Researcher: This site on a MoaD/ThiS family protein from Gammaproteobacteria mixes exposed aromatic and aliphatic side chains with charged residues and loop backbone. A nanobody has to cover the greasy parts while satisfying any polar groups it buries.

The target is: MIPRPVEITVKLFATLRDFLPEDAKFHAFKVEVSADDSPQEVLDRFNVPRAMSHLVLLNGVYLSLTEREKALFRDGDTLSVWPPVAGG

The starting nanobody is: QVQLQESGGGLVQAGGSLRLSCAASGSISRIMLMDWDRQAPGKQRELVATIDSGGYTEYADSVKGRFTISRDNAKNTVYLQMNSLKPEDTAVYYCNAEILSRSGRLIDYWGQGTQVTVSS

Folding the sequences together gives this model.
Amino acid sequence: MIPRPVEITVKLFATLRDFLPEDAKFHAFKVEVSADDSPQEVLDRFNVPRAMSHLVLLNGVYLSLTEREKALFRDGDTLSVWPPVAGG
Amino acid sequence: QVQLQESGGGLVQAGGSLRLSCAASGSISRIMLMDWDRQAPGKQRELVATIDSGGYTEYADSVKGRFTISRDNAKNTVYLQMNSLKPEDTAVYYCNAEILSRSGRLIDYWGQGTQVTVSS
């Protein structure tokens, strides 16, 4: 049972596609999380390495390292993650 | 501050080919994702093809093997090569770009659409 459940969409781009579950489509999957979960806790749950979580956006807005540790989710939110950019 | 302009649509016989283009202009900072969507009359808009900033592509099952998305970064242009066209491909095709602003906001831009009509 998930306390205070909300459904979010997680999008993992570029090389992070390797961490997408089998049912993901177009870089995205839906997941039920607790409204008390932080973005970083959710990414850890899906085994996204912290070193590869370079650009993290909530509803298209950048999250600082401090913000990623806060309980910020509302139902219908989108969390998008991009890895560090390789040169060129 | 960013404009997307689709081109290349038209009327074509079944089995034919078309190449759509989508050129981005204006204050372009970082293009994170470009998509082609389509909407047929009476149907919901559907994602057809995507290409992300890492060059990874994905296609709707209905177009796999027939459509190819590609980009020319020097021209900020994305293409959709559409081969073996079928009447069910008839739709308005829309280009979308997700662009990261310098303020850290991901902003969606959409073109006005280009009509593709495939006759039997």

Modeller: Every structure and change in binding here is computed rather than measured. Numbering is sequential along each chain, not by an antibody scheme. Each design is compared with the parent sequence, meaning the best so far.

Researcher: In the binder's CDR3, L106 rests against target L57 and G60, with a backbone hydrogen bond to the latter. What does L106F do?

Modeller: Predicted affinity decreases sharply, and no reliable pose emerges. The ring may be too bulky for the space leucine fills.

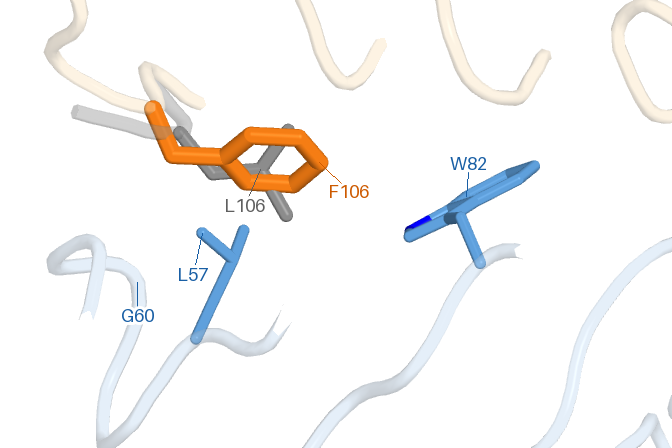
L106F is overlaid on the parent pose, with the old side chain gray, the new one orange and target L57, G60 and W82 blue. Only one of the repeated predictions is pictured each time, with dashes for its possible hydrogen bonds; the text counts only contacts that most of the models share.

Researcher: In CDR2, Y56 lies against target A14, T15 and R17. How does Y56W fare?

Modeller: It ranks lower. Tryptophan keeps only the contact with target R17, so its larger ring probably fits this surface less well.

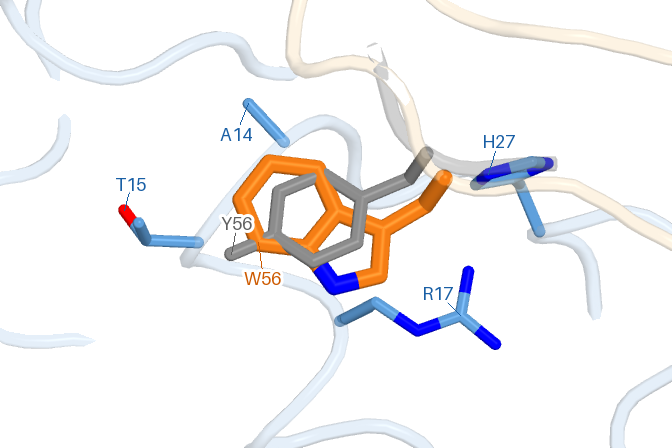
Y56W is shown with target A14, T15, R17 and H27.

Researcher: What about L106N, at the leucine touching target L57 and G60?

Modeller: That is a much poorer predicted binder, with no dependable pose. Asparagine is near leucine's size but polar. Together with phenylalanine, it suggests that both shape and hydrophobicity matter here.

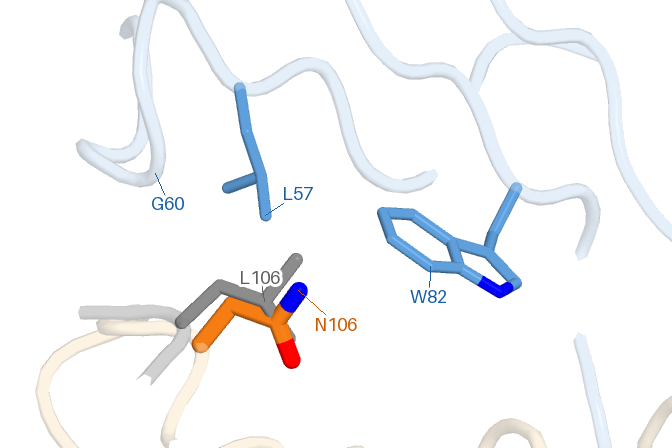
L106N appears beside target L57, G60 and W82.

Researcher: And Y56Q, replacing the ring over target A14, T15 and R17?

Modeller: The design ranks far lower. It cannot be placed with confidence, so no contacts explain why glutamine does poorly in this sequence.

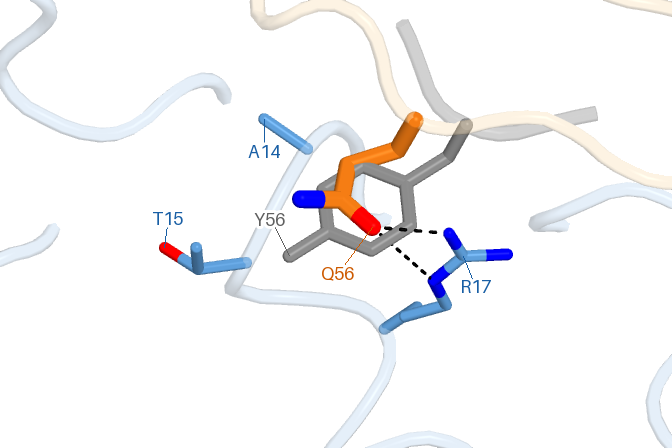
Y56Q is drawn with target A14, T15 and R17.

Researcher: Binder E58 touches target F26 and hydrogen-bonds to its backbone. What happens with the shorter acid, E58D?

Modeller: Predicted affinity increases, and this becomes the parent sequence. Aspartate keeps both interactions and adds packing and a salt bridge with target K25. Binder D61 also pairs with that lysine, and binder T50 gains a hydrogen bond to target H27. The shorter side chain may let this target loop settle closer.

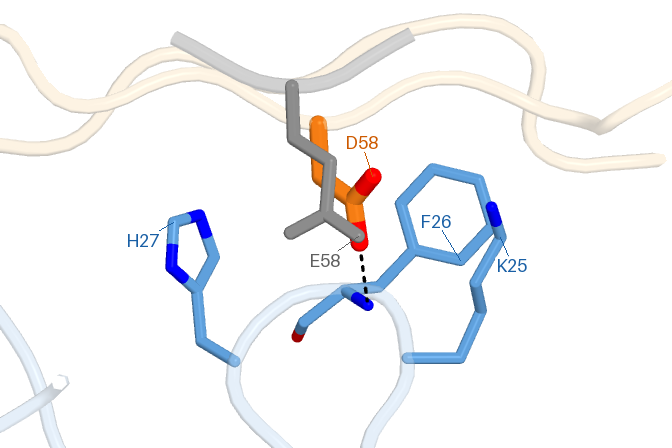
E58D is shown against target K25, F26 and H27.

Researcher: Binder D52 touches target F13 and H27 and hydrogen-bonds to the A14 backbone, while binder G104 pairs backbones with target Y62. What of D52S with G104K?

Modeller: The pair ranks far lower. Serine makes no steady contact, and hydrogen bonds from binder T50 and S53 to target H27 and W82, respectively, disappear. Lysine keeps the backbone bond and leans on target Y62. That points toward D52S, although neither replacement is isolated.

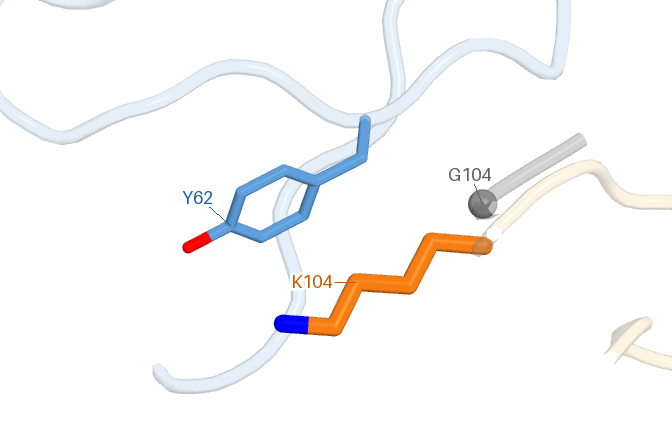
G104K appears next to target Y62.

Researcher: Suppose D52G removes that same side chain from target F13, A14 and H27, while Y56E replaces the ring on target A14 and R17?

Modeller: Predicted affinity decreases greatly, leaving no trustworthy pose. Glycine cannot supply aspartate's side-chain hydrogen bond, and glutamate may be costly to bury, but their effects cannot be separated.

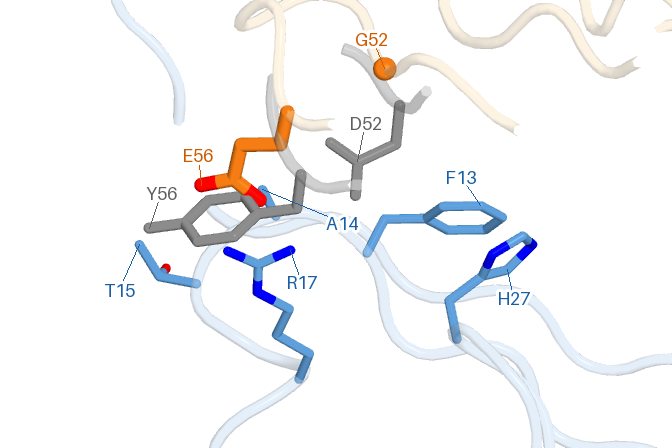
Y56E and D52G are drawn with target F13, A14, T15, R17 and H27.

Researcher: Binder T50 touches target F26 and hydrogen-bonds to H27, and binder Y56 covers target A14 and R17. How does T50V with Y56Q compare?

Modeller: It ranks about level, so the parent sequence stays. Valine contacts target F26 and H27. Glutamine keeps tyrosine's packing, hydrogen-bonds to target R17 and makes a backbone hydrogen bond with H27. Since Y56Q alone ranks far lower in the starting sequence, its effect seems to depend on context, whether T50V, the inherited E58D or both.

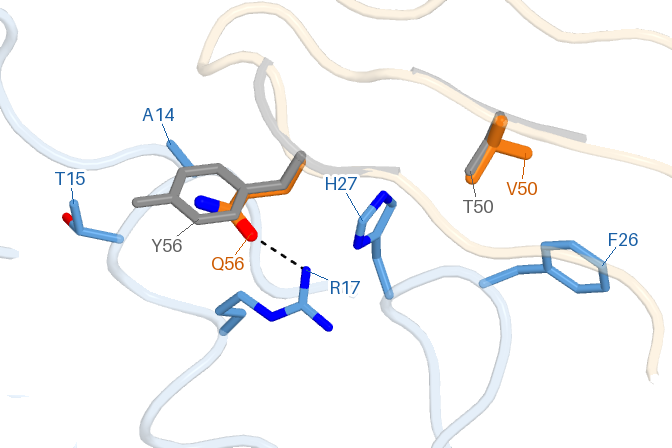
Y56Q and T50V are shown with target A14, T15, R17, F26 and H27.

Researcher: Binder D58 engages target K25 and F26, and binder Y59 has a backbone hydrogen bond with that lysine. What follows from D58Q with Y59F?

Modeller: A much poorer predicted binder. Glutamine holds on to target F26, but both salt bridges to K25 vanish, as does the bond from position 59. Phenylalanine only grazes target F26, and binder L33 picks up target H27. Lost charge pairing is a plausible cause, though Y59F may contribute.

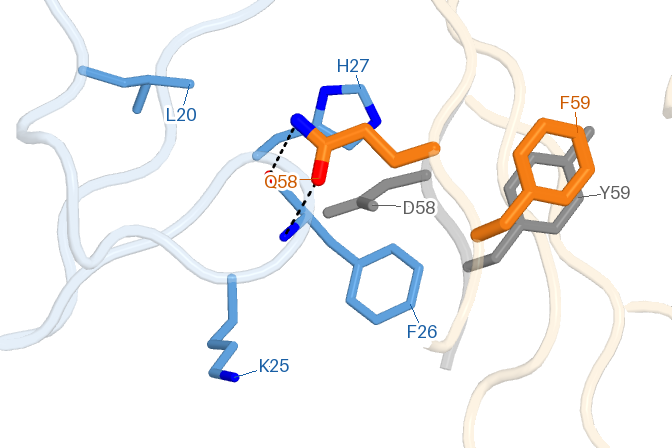
D58Q and Y59F appear with target L20, K25, F26 and H27.

Researcher: Take D52P with Y59F, changing the aspartate at target F13, A14 and H27 and the tyrosine bonded to target K25.

Modeller: This ranks far lower and yields no convincing pose. Proline removes the carboxylate and could distort CDR2, but its share of the loss is uncertain.

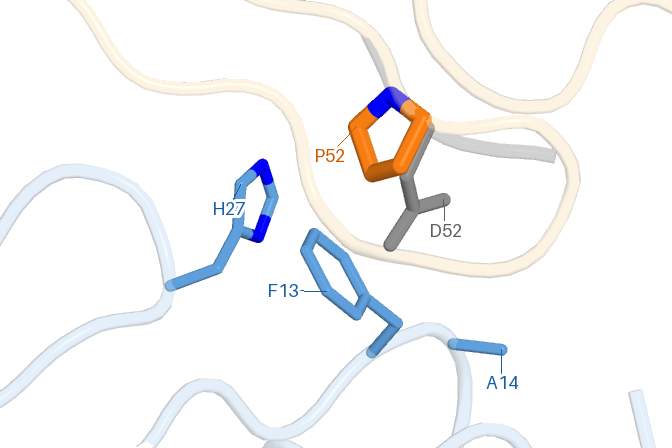
D52P is overlaid on the parent pose near target F13, A14 and H27.

Researcher: In CDR1, L33 sits against target F13. What does L33I do?

Modeller: It gives a better predicted binder and is carried forward. Isoleucine reaches both target F13 and W82, although binder T50 loses its hydrogen bond to target H27. Branching nearer the backbone probably suits the space between the two aromatic residues.

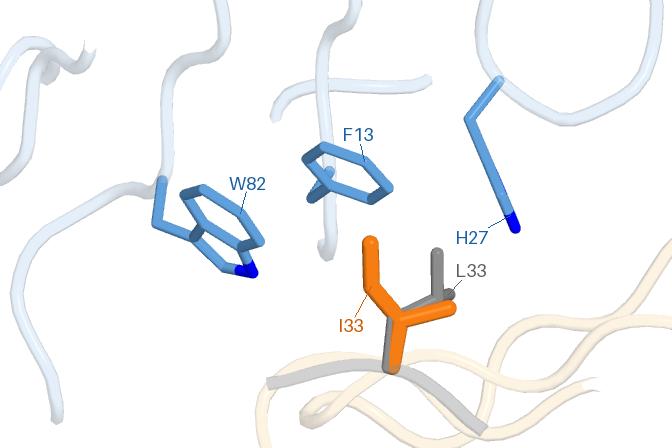
L33I is shown with target F13, H27 and W82.

Researcher: Binder D52 now touches target F13 and still bonds to the A14 backbone. How about D52L alone?

Modeller: Predicted affinity decreases steeply, and the pose is unresolved. Leucine has a similar branched shape but no side-chain hydrogen bonding, which suggests that aspartate's polar interaction matters.

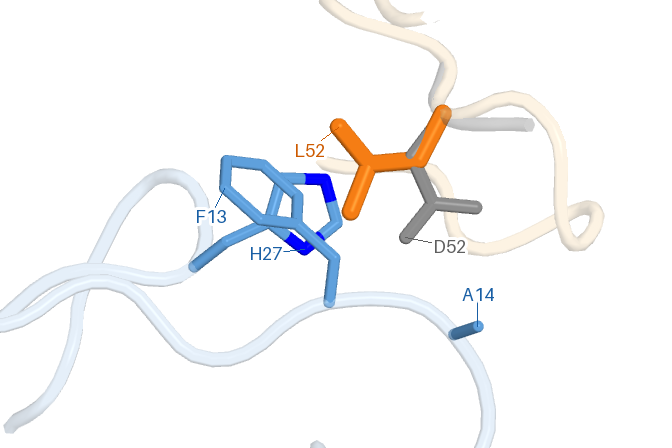
D52L is laid onto the parent pose beside target F13, A14 and H27.

Researcher: Y56H puts a smaller ring where tyrosine meets target A14, T15 and R17. Where does it rank?

Modeller: Lower than the parent sequence. Histidine retains target A14 and R17 but not T15. That contact comes and goes even with tyrosine, so it is a weak explanation.

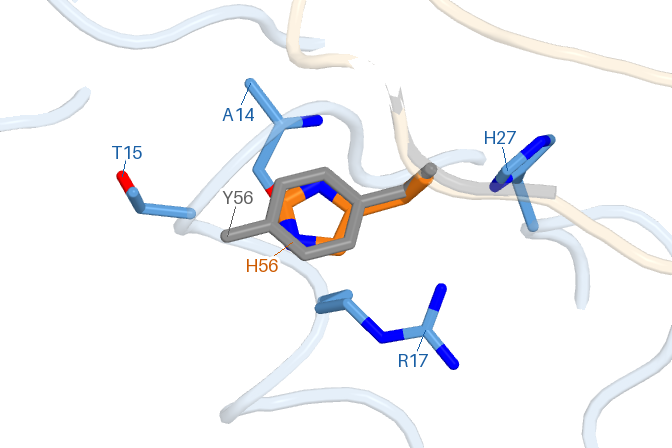
Y56H appears with target A14, T15, R17 and H27.

Researcher: And G104Q, at the glycine whose backbone pairs with target Y62?

Modeller: Predicted affinity is essentially unchanged, and glycine stays. Glutamine preserves the bond and adds contact with target Y62, so the backbone pairing seems to matter more than the side chain.

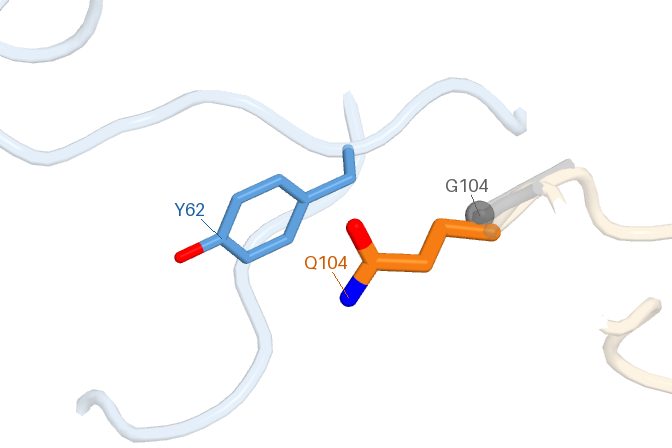
G104Q is drawn beside target Y62.

Researcher: Binder M34 has no steady target contact, while Y56 lies on target A14, T15 and R17. What about M34W with Y56V?

Modeller: The design ranks higher and becomes the parent sequence. Valine contacts target A14, R17 and H27, while tryptophan makes no lasting contact. Valine may fit more snugly, or tryptophan may support the loops from within, so neither gets sole credit.

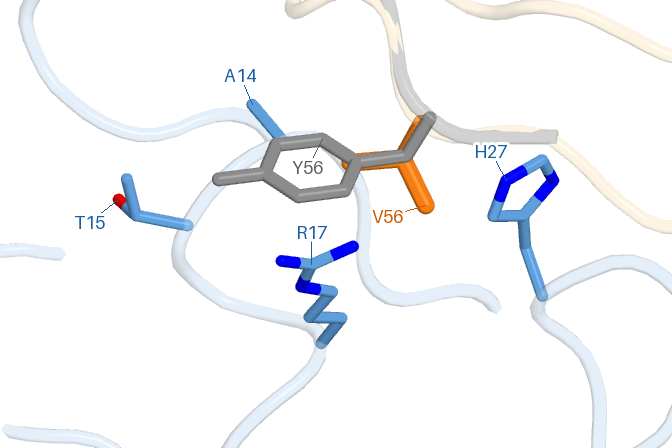
Y56V is shown with target A14, T15, R17 and H27.

Researcher: In CDR3, R105 only brushes target G60 and V61. What does R105H change?

Modeller: The ranking is about the same, so arginine stays. Histidine rests on target V61 without evident benefit.

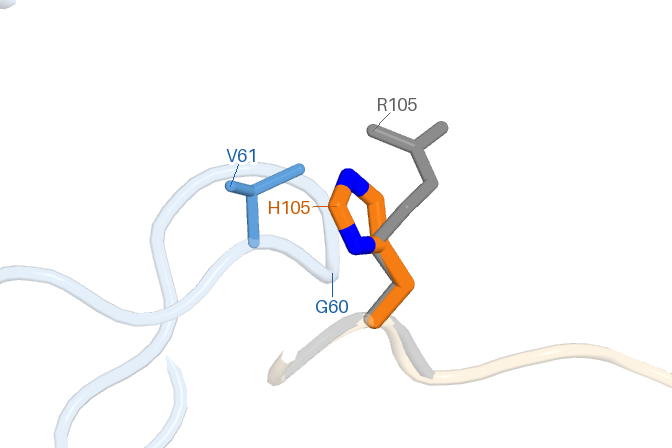
R105H appears near target G60 and V61.

Researcher: Which design is best overall?

Modeller: The one carrying L33I, M34W, Y56V and E58D, which ranks far higher than the start and has a confidently predicted interface.

Its sequence is: QVQLQESGGGLVQAGGSLRLSCAASGSISRIMIWDWDRQAPGKQRELVATIDSGGVTDYADSVKGRFTISRDNAKNTVYLQMNSLKPEDTAVYYCNAEILSRSGRLIDYWGQGTQVTVSS

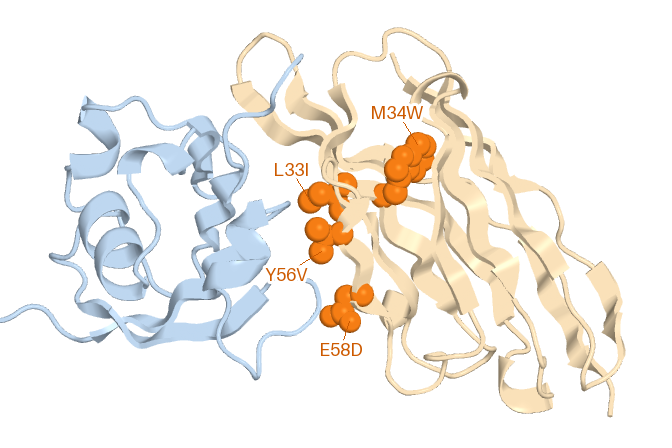
The final complex shows the target in pale blue and the binder in pale orange, with side chains changed from the start as orange spheres.

Researcher: What does this target want from a binder?

Modeller: The predictions favor aliphatic side chains on its hydrophobic patches: binder M32 on target W82, I33 on target F13 and W82, L47 on target F26, L100 on target L55, and L106 on target L57. They also favor keeping the CDR3 backbone bonds from positions 104 and 106 to target Y62 and G60.

Among polar contacts, they favor aspartate at binder 52 for the target A14 backbone, and aspartates at 58 and 61 for target K25. Binder position 56 depends on context: valine does well alongside W34, whereas tryptophan and histidine rank below tyrosine. The predictions argue against phenylalanine or asparagine at 106, against replacing D52 and, less certainly, against removing the charge at 58.